The target is the DAHP synthase ferredoxin-like domain-containing protein from Prosthecochloris.

Target sequence: MGLENFIVQVNNRCSRQEFASIIDNVRKAGGEIVAQLPDQSTLIITIESSLKKQIEAMPLVELVGGIRIQPKPLRRIQVRQRSTQ

Starting antibody Fv, numbered sequentially along its heavy (H:) and light (L:) chains: VH: EVQLVESGGGLVQPGRSLRLSCTASGFTVGDRLMSWVRQAPGKGLEWVAEIEIKIYGSHTEYAESVKGRFTISRDDSKSIVYLQMNSLRTEDTALYYCTRIPQIDTGGYTIYLMYMDVWGKGTTVTVSS VL: DIQMTQSPSSVSASVGDRVTITCRASQSISDYLNWYQQKPGKAPKLLIYAASGLQSGVPSRFSGSGSGTDFTLTISSLQPEDFASYFCQQGYSTPYTFGGGTKVEME

Modelled complex:
Amino acid sequence: MGLENFIVQVNNRCSRQEFASIIDNVRKAGGEIVAQLPDQSTLIITIESSLKKQIEAMPLVELVGGIRIQPKPLRRIQVRQRSTQ
Amino acid sequence: EVQLVESGGGLVQPGRSLRLSCTASGFTVGDRLMSWVRQAPGKGLEWVAEIEIKIYGSHTEYAESVKGRFTISRDDSKSIVYLQMNSLRTEDTALYYCTRIPQIDTGGYTIYLMYMDVWGKGTTVTVSS
Amino acid sequence: DIQMTQSPSSVSASVGDRVTITCRASQSISDYLNWYQQKPGKAPKLLIYAASGLQSGVPSRFSGSGSGTDFTLTISSLQPEDFASYFCQQGYSTPYTFGGGTKVEME
Repeated sequence: MGLENFIVQVNNRCSRQEFASIIDNVRKAGGEIVAQLPDQSTLIITIESSLKKQIEAMPLVELVGGIRIQPKPLRRIQVRQRSTQ
Repeated sequence: EVQLVESGGGLVQPGRSLRLSCTASGFTVGDRLMSWVRQAPGKGLEWVAEIEIKIYGSHTEYAESVKGRFTISRDDSKSIVYLQMNSLRTEDTALYYCTRIPQIDTGGYTIYLMYMDVWGKGTTVTVSS
Repeated sequence: DIQMTQSPSSVSASVGDRVTITCRASQSISDYLNWYQQKPGKAPKLLIYAASGLQSGVPSRFSGSGSGTDFTLTISSLQPEDFASYFCQQGYSTPYTFGGGTKVEME
């Protein structure tokens, strides 16, 4: 098995401290936090797929589900015009 | 709110062509992964084609059953997704749905949730002699 | 392509019955499995995502389970509005493929 990307949905009554604790526990399990979306009670993580159940068992975690993530392409650097030139 | 409205269906003879349109409202069509799904009368659902969001080059994918005959495309300025259907066969007879796949955008990533969250009402294509 | 085998193709049931529908994938799809409800003349409506995630607004009598290749949709106590067709769909890789459907009809 290998690294997979997951959406983690937590109870919407989760406090900020509890949300931060979930983040810490994901990291302790060897996971990486890809995005934190606290307004949506949601984390996006990368972790070994064999550890999915450990995340699911955490207090206040309601769902761990597979997702696809895609890095956004780098933007071109725009050359700014200077008015004195 | 968010809506998808399909049009362009009809009765056509085998071997002919037809172009379906899907007009999107409530979101920017070039920023969403869009697809066509069809359902033959009294049958199940078949994914047909998809078009990727603009920032990833608008790449397309097709079901094997339609590859080489159908083309999905998009006009972002009109908020329309098209399905050009050439060399139509009787087995292409179906109700054609336009669909959207939900996503979460972060500063560095696009996250797809791999289900279809918005469906149109469909447009019927009948291929018959 | 990942084949999705859904069973049964139809079930006759009464209000209050427990209904179970299964879906099998031809290869592991992890938990990338969704369930849709479709009523006659209407587009499909998502019920369950990621094998077990209940979509907002869907009654709690609907539940999903499974991972890997074998998945189940359960309606714990069938209601009159639940007579419909149900489809599974894998979201693991394109092409996204659907099960053949299960028609739940009044006995």

Every structure and binding outcome here comes from computation rather than experiment.

Round 1 tries H:S58G/H:M114P/L:D31S. H:Ser58 has no stable contact, H:Met114 rests against the target's Arg68, and L:Asp31 salt-bridges the target's Lys52, lies against Gly65 and hydrogen-bonds to the Gly66 backbone. Judged against the starting design, the set confers diminished predicted binding and is dropped. Serine keeps only the backbone bond, and proline leaves Arg68; either loss could be responsible.

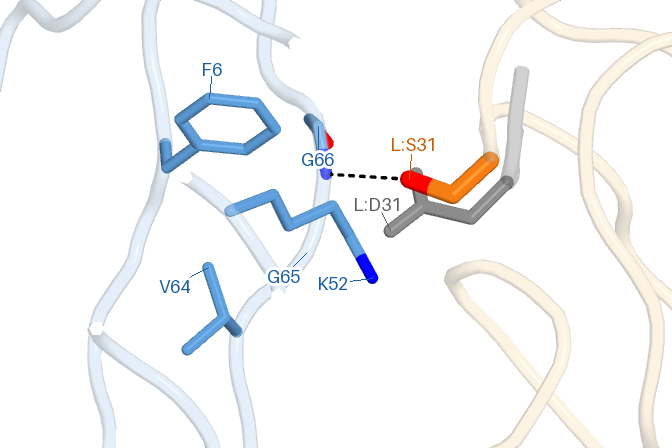
L:D31S, old side chain gray and new orange, with target Phe6, Lys52, Val64, Gly65 and Gly66 in blue. Dashes in these pictures mark polar contacts in a single prediction; the discussion ignores those that don't recur across predictions.

Round 2, H:I55A/L:Y92R, replaces an isoleucine lying against target Lys72 and Pro73 and a tyrosine whose backbone bonds to target Arg68. If the pair is applied, binding is predicted to fall sharply, so it is discarded. Alanine only grazes Pro73, and arginine trades the Arg68 bond for a salt bridge to target Glu4. Neither that bridge nor new contacts with target Gln70 seem to compensate.

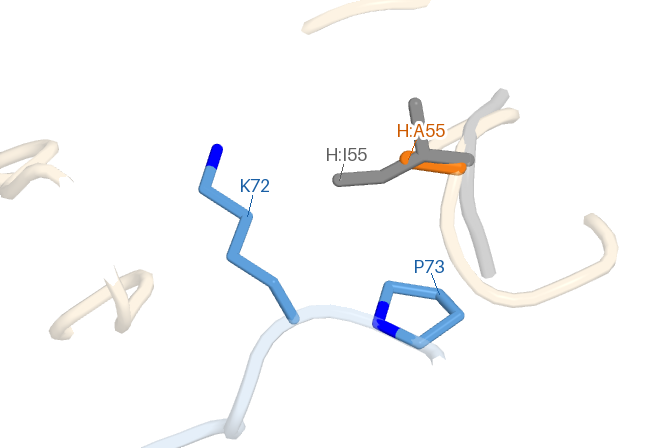
H:I55A beside target Lys72 and Pro73.

Round 3 brings H:E52K/L:Y32L. H:Glu52 brushes target Gln70, while L:Tyr32 covers target Gly66 and Ile67 and bonds to the latter's backbone. The variant is predicted to be better able to bind, and becomes the working design. Leucine retains only Gly66 and lysine makes no lasting contact, but H:Tyr112 now packs against and hydrogen-bonds to Gln70, and H:Leu113 reaches target Ile7. The benefit may be indirect, through a better-seated CDR-H3.

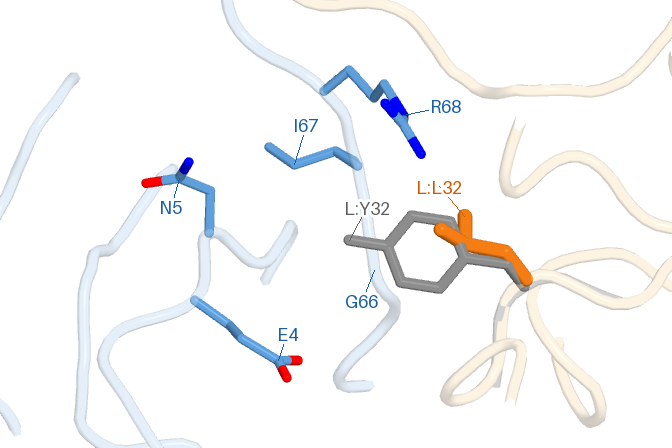
L:Y32L with target Glu4, Asn5, Gly66, Ile67 and Arg68.

Round 4, L:D31S/L:L32Y, changes the aspartate paired with target Lys52 and the leucine against target Gly66. The computed verdict is reduced binding, and neither edit is kept. Tyrosine recovers its Ile67 contacts, but the salt bridge goes and H:Leu113 leaves Ile7, losses that probably outweigh the recovery.

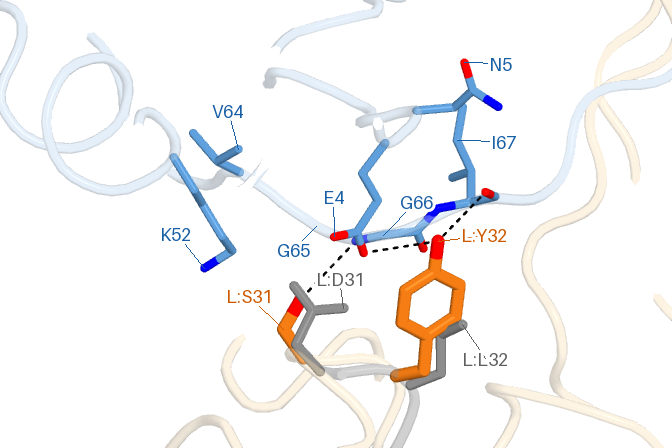
L:D31S/L:L32Y near target Glu4, Lys52, Gly65, Gly66 and Ile67.

Round 5 tries H:S58G/H:G107E/H:G108L. The serine has no regular partner, H:Gly107 skims target Lys72, and H:Gly108 pairs with that lysine backbone to backbone. Judged against the working design, the set confers improved predicted binding and is carried forward. The edited residues' contacts stay the same, but H:Asp105 now salt-bridges Lys72, although H:Ile111 loses target Ile69. Replacing the adjacent glycines may steady the loop in a shape that favors the bridge.

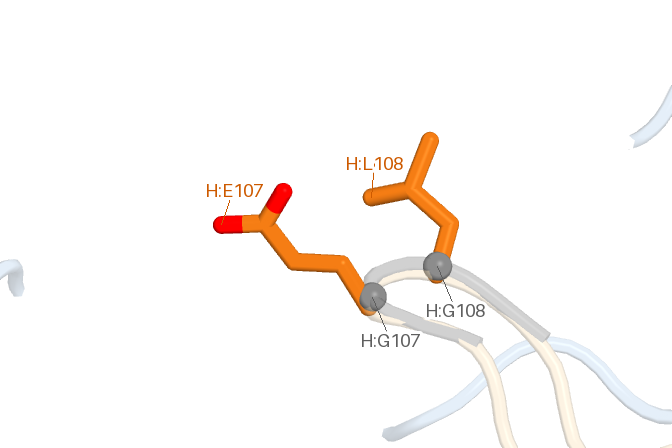
H:G107E/H:G108L, with no target residue near enough to draw.

Round 6, H:D105E/H:L108E, alters that bridging aspartate and the leucine whose backbone meets target Lys72. With these edits applied, binding is expected to stay about flat, and the working design stands. Both the bridge and the backbone bond survive, though H:Ile55 slips off target Pro73. Either acid apparently serves at H:105, and the bond at H:108 needs no particular side chain.

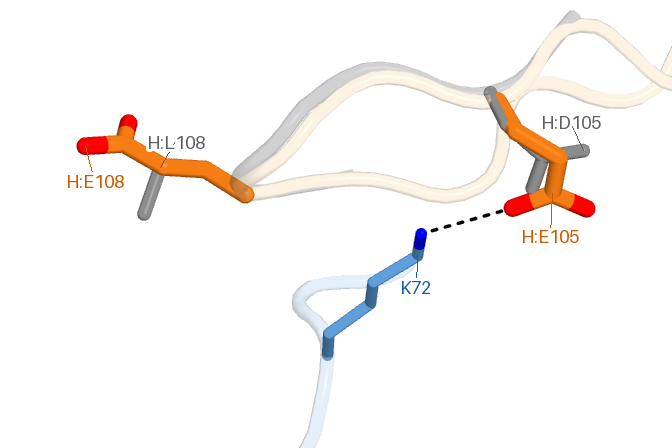
H:D105E/H:L108E beside target Lys72.

Round 7 makes H:I55A/H:T110I/H:M114E. The isoleucine touches target Lys72 and Pro73, the threonine pairs with the Gln70 backbone, and the methionine leans on Arg68. The variant is predicted to be far less able to bind and is rejected. It cannot be placed reliably on the target, so contacts offer no explanation.

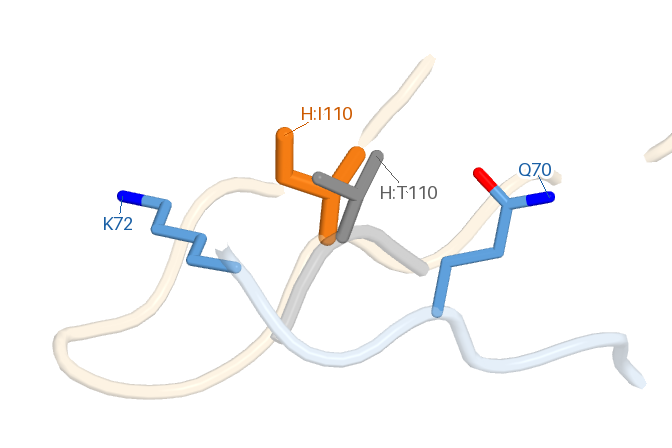
H:T110I with target Gln70 and Lys72.

Round 8 is H:P102G/L:Y49R. The CDR-H3 proline makes no persistent contact; the framework tyrosine hydrogen-bonds to target Gln9 and rests on Leu63. The predicted verdict is improved binding, and both edits join the working design. Arginine keeps the tyrosine's contacts, and glycine adds none. H:Ile111 regains Ile69, while H:Ile55 loses Lys72 and H:Leu113 loses Ile7. The loop may have relaxed, but these mixed changes do not clearly explain the gain.

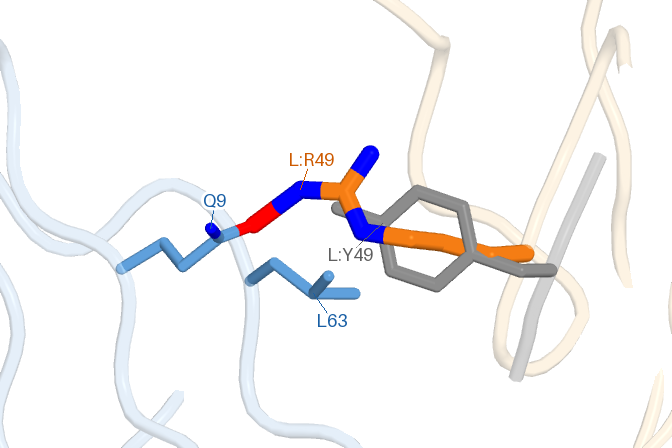
L:Y49R beside target Gln9 and Leu63.

Round 9, H:Y109E/H:Y112S, replaces CDR-H3 tyrosines, the first lying on target Val34, Ile69 and Pro71, the second on Arg68 and Gln70. Relative to the working design, the pair confers diminished modelled binding and is dropped. Glutamate holds only Ile69, serine keeps only the backbone bond to Arg68, and packing thins elsewhere. A charge probably suits the hydrophobic patch poorly, and serine seems too small to replace a ring.

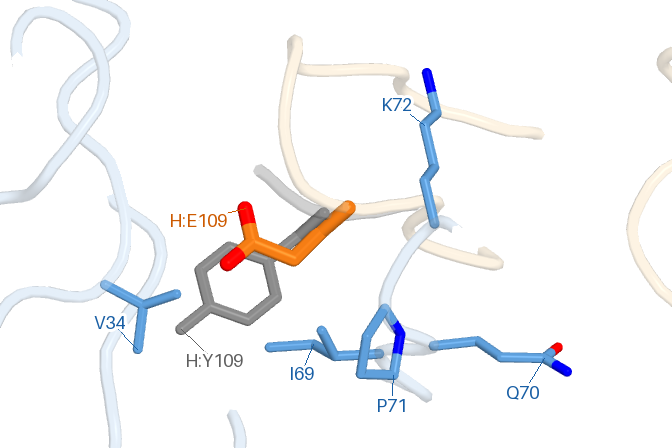
H:Y109E with target Val34 and Ile69 through Lys72.

Round 10 tries H:I111F/H:M114Y, where isoleucine nestles among target Ile44, Ile67 and Ile69 and methionine lies on Arg68. If these edits are made, predicted binding goes down, so they are left out. Phenylalanine additionally reaches target Val34 and Ala35, and tyrosine stays on Arg68, but L:Tyr92 loses its bond to that arginine. The extra bulk may disturb the surrounding fit.

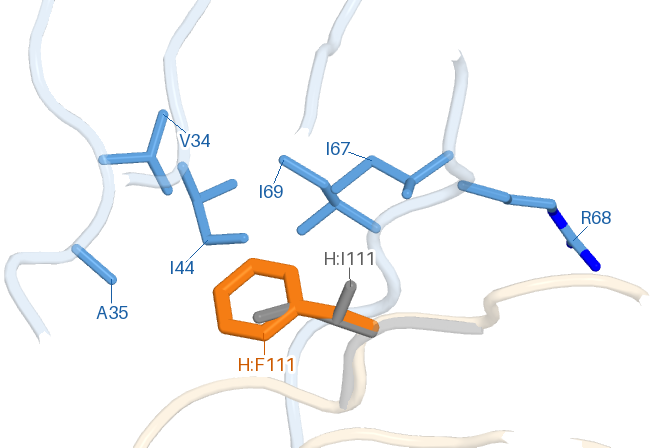
H:I111F among target Val34, Ala35, Ile44 and Ile67 through Ile69.

Round 11, H:K52D/H:L108G, changes a lysine with no steady partner and the leucine backbone-bonded to target Lys72. The variant is expected to be less able to bind and is set aside. Glycine keeps the bond and aspartate grazes target Gln70, but H:Tyr112 loses Gln70 and L:Tyr92 loses Arg68. An acid at H:52 may unsettle H:Tyr112, or glycine may loosen the loop.

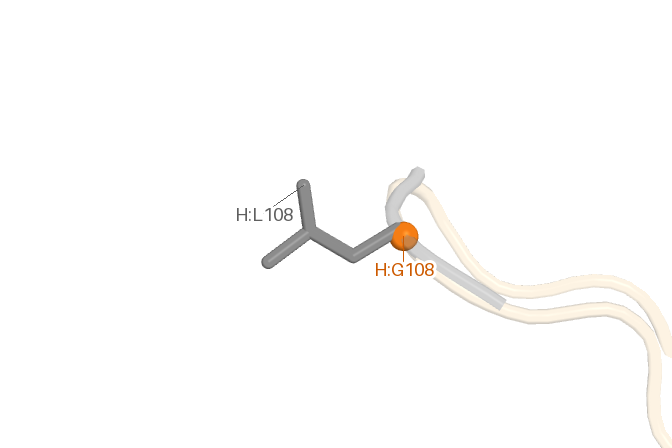
H:L108G, with no target residue within drawing range.

Round 12 makes H:Y56M/L:R49V. H:Tyr56, in CDR-H2, spans target Gln70 through Pro73 and hydrogen-bonds to the Gln70 and Pro71 backbone; L:Arg49 contacts target Gln9 and Leu63. The computed verdict is greatly reduced binding, and the working design stays. Methionine touches only Gln70 and Pro73, and valine only Leu63. Hydrogen bonds vanish at both ends of the interface, which plausibly explains the size of the drop.

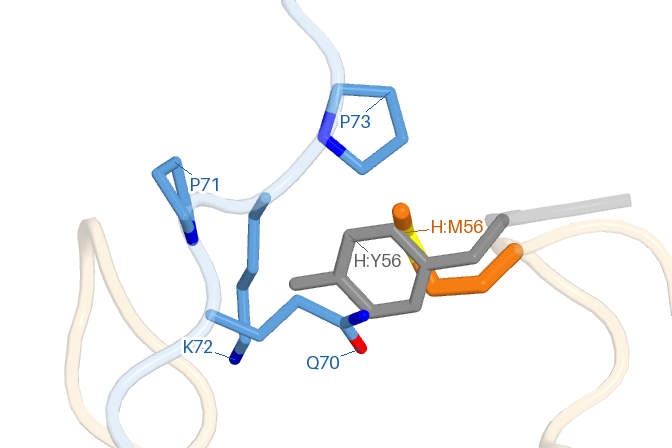
H:Y56M against target Gln70 through Pro73.

Round 13, L:D31S/L:G53A, edits the aspartate engaging target Lys52, Gly65 and Gly66 and a CDR-L2 glycine just brushing Leu63. Judged against the working design, the pair confers much weaker predicted binding and is discarded. Serine offers Lys52 only a hydrogen bond, and L:Ser30 gains one to target Glu4. Alanine settles on Leu63 as L:Arg49 leaves it, a displacement that may compound the lost salt bridge.

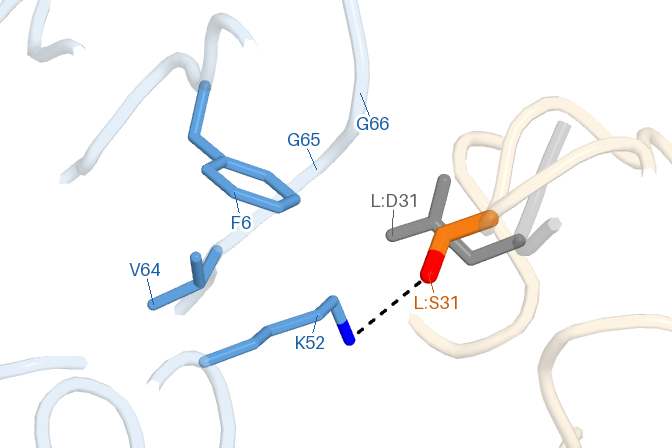
L:D31S with target Phe6, Lys52 and Val64 through Gly66.

Round 14 combines H:I55A/L:D31S, at the isoleucine on target Pro73 and the same aspartate. With both applied, binding is predicted to go down, and neither is kept. The smaller residues merely skim their former partners, probably for want of reach and, at L:31, charge.

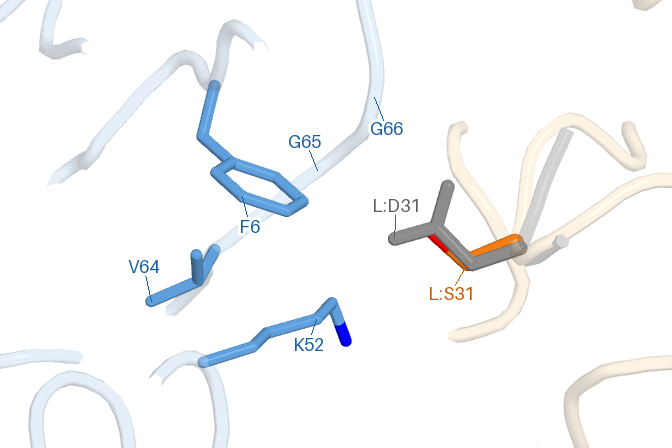
L:D31S near target Phe6, Lys52, Val64, Gly65 and Gly66.

Round 15 tries H:Y56T/L:L32G/L:Y92V, whose original residues contact target Gln70 through Pro73, Gly66 and Arg68, respectively. The variant is modelled as less able to bind and is dropped. Threonine reaches only Gln70, glycine loses contact, and valine scarcely meets Arg68. New packing by H:Met114 and L:Asp31 apparently cannot make up the difference.

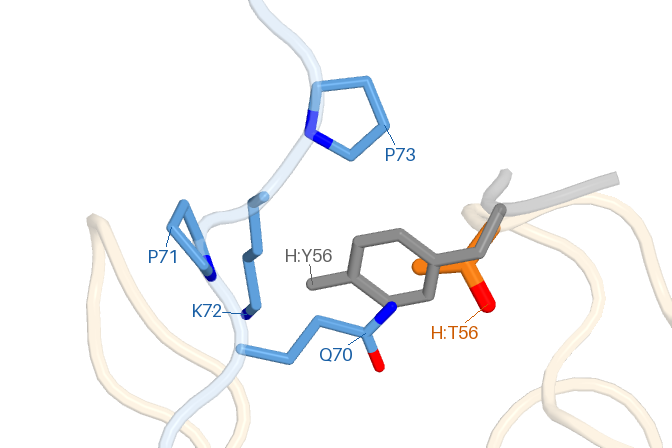
H:Y56T beside target Gln70 through Pro73.

Round 16, H:Y56L/L:L32Y, replaces the tyrosine along target Gln70 through Pro73 and the leucine on Gly66. The predicted verdict is reduced binding, leaving the working design unchanged. L:Tyr32 gains hydrogen bonds to target Arg68 and the Ile67 backbone, but H:Leu56 touches only Gln70, and H:Tyr112 loses its bond to that glutamine. Losing the ring and hydroxyl at H:56 is again a likely cost.

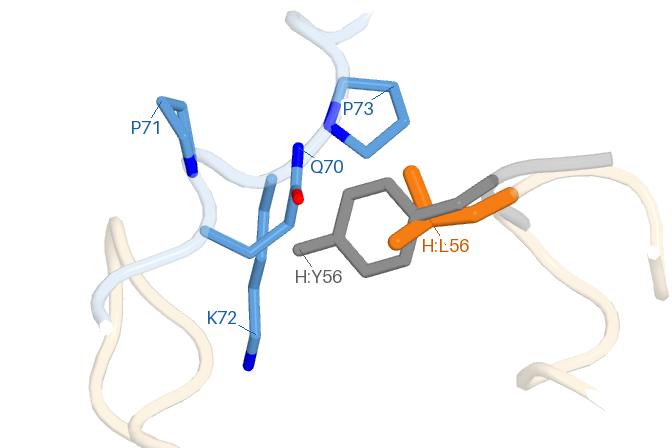
H:Y56L with target Gln70 through Pro73.

The best design overall carries H:E52K/H:S58G/H:P102G/H:G107E/H:G108L/L:Y32L/L:Y49R, from rounds 3, 5 and 8. It is predicted to bind far better than the start, with a confidently modelled interface.

Its sequence: VH: EVQLVESGGGLVQPGRSLRLSCTASGFTVGDRLMSWVRQAPGKGLEWVAEIKIKIYGGHTEYAESVKGRFTISRDDSKSIVYLQMNSLRTEDTALYYCTRIGQIDTELYTIYLMYMDVWGKGTTVTVSS VL: DIQMTQSPSSVSASVGDRVTITCRASQSISDLLNWYQQKPGKAPKLLIRAASGLQSGVPSRFSGSGSGTDFTLTISSLQPEDFASYFCQQGYSTPYTFGGGTKVEME

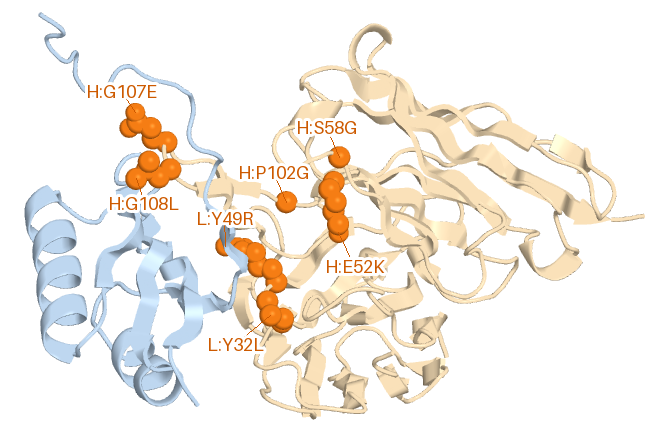
The whole final complex, target pale blue and binder pale orange, with side chains changed from the start as orange spheres.

The predictions favor a binder whose CDR-H3 runs alongside the target like an added strand, with H:108, H:110 and H:112 pairing with the backbone of Lys72, Gln70 and Arg68. Along it, they favor tyrosine at H:109 over target Val34, Ile69 and Pro71, isoleucine at H:111 among Ile44, Ile67 and Ile69, and H:Tyr112 and H:Met114 against Arg68. Acids at L:31 and H:105 meet target Lys52 and Lys72. H:Tyr56 and H:Ile55 cover the end near Pro73, while a hydrogen-bonding side chain at L:49 reaches Gln9.

Positions with little side-chain contact seem to matter too: the favored combinations include lysine at H:52, glycine at H:102, non-glycine residues at H:107 and H:108, and leucine at L:32. The predictions argue against serine at L:31, shrinking H:Ile55, replacing the heavy-chain contact tyrosines, or putting aromatics at H:111 and H:114. Because every round changes several residues together, each single-position preference remains an inference.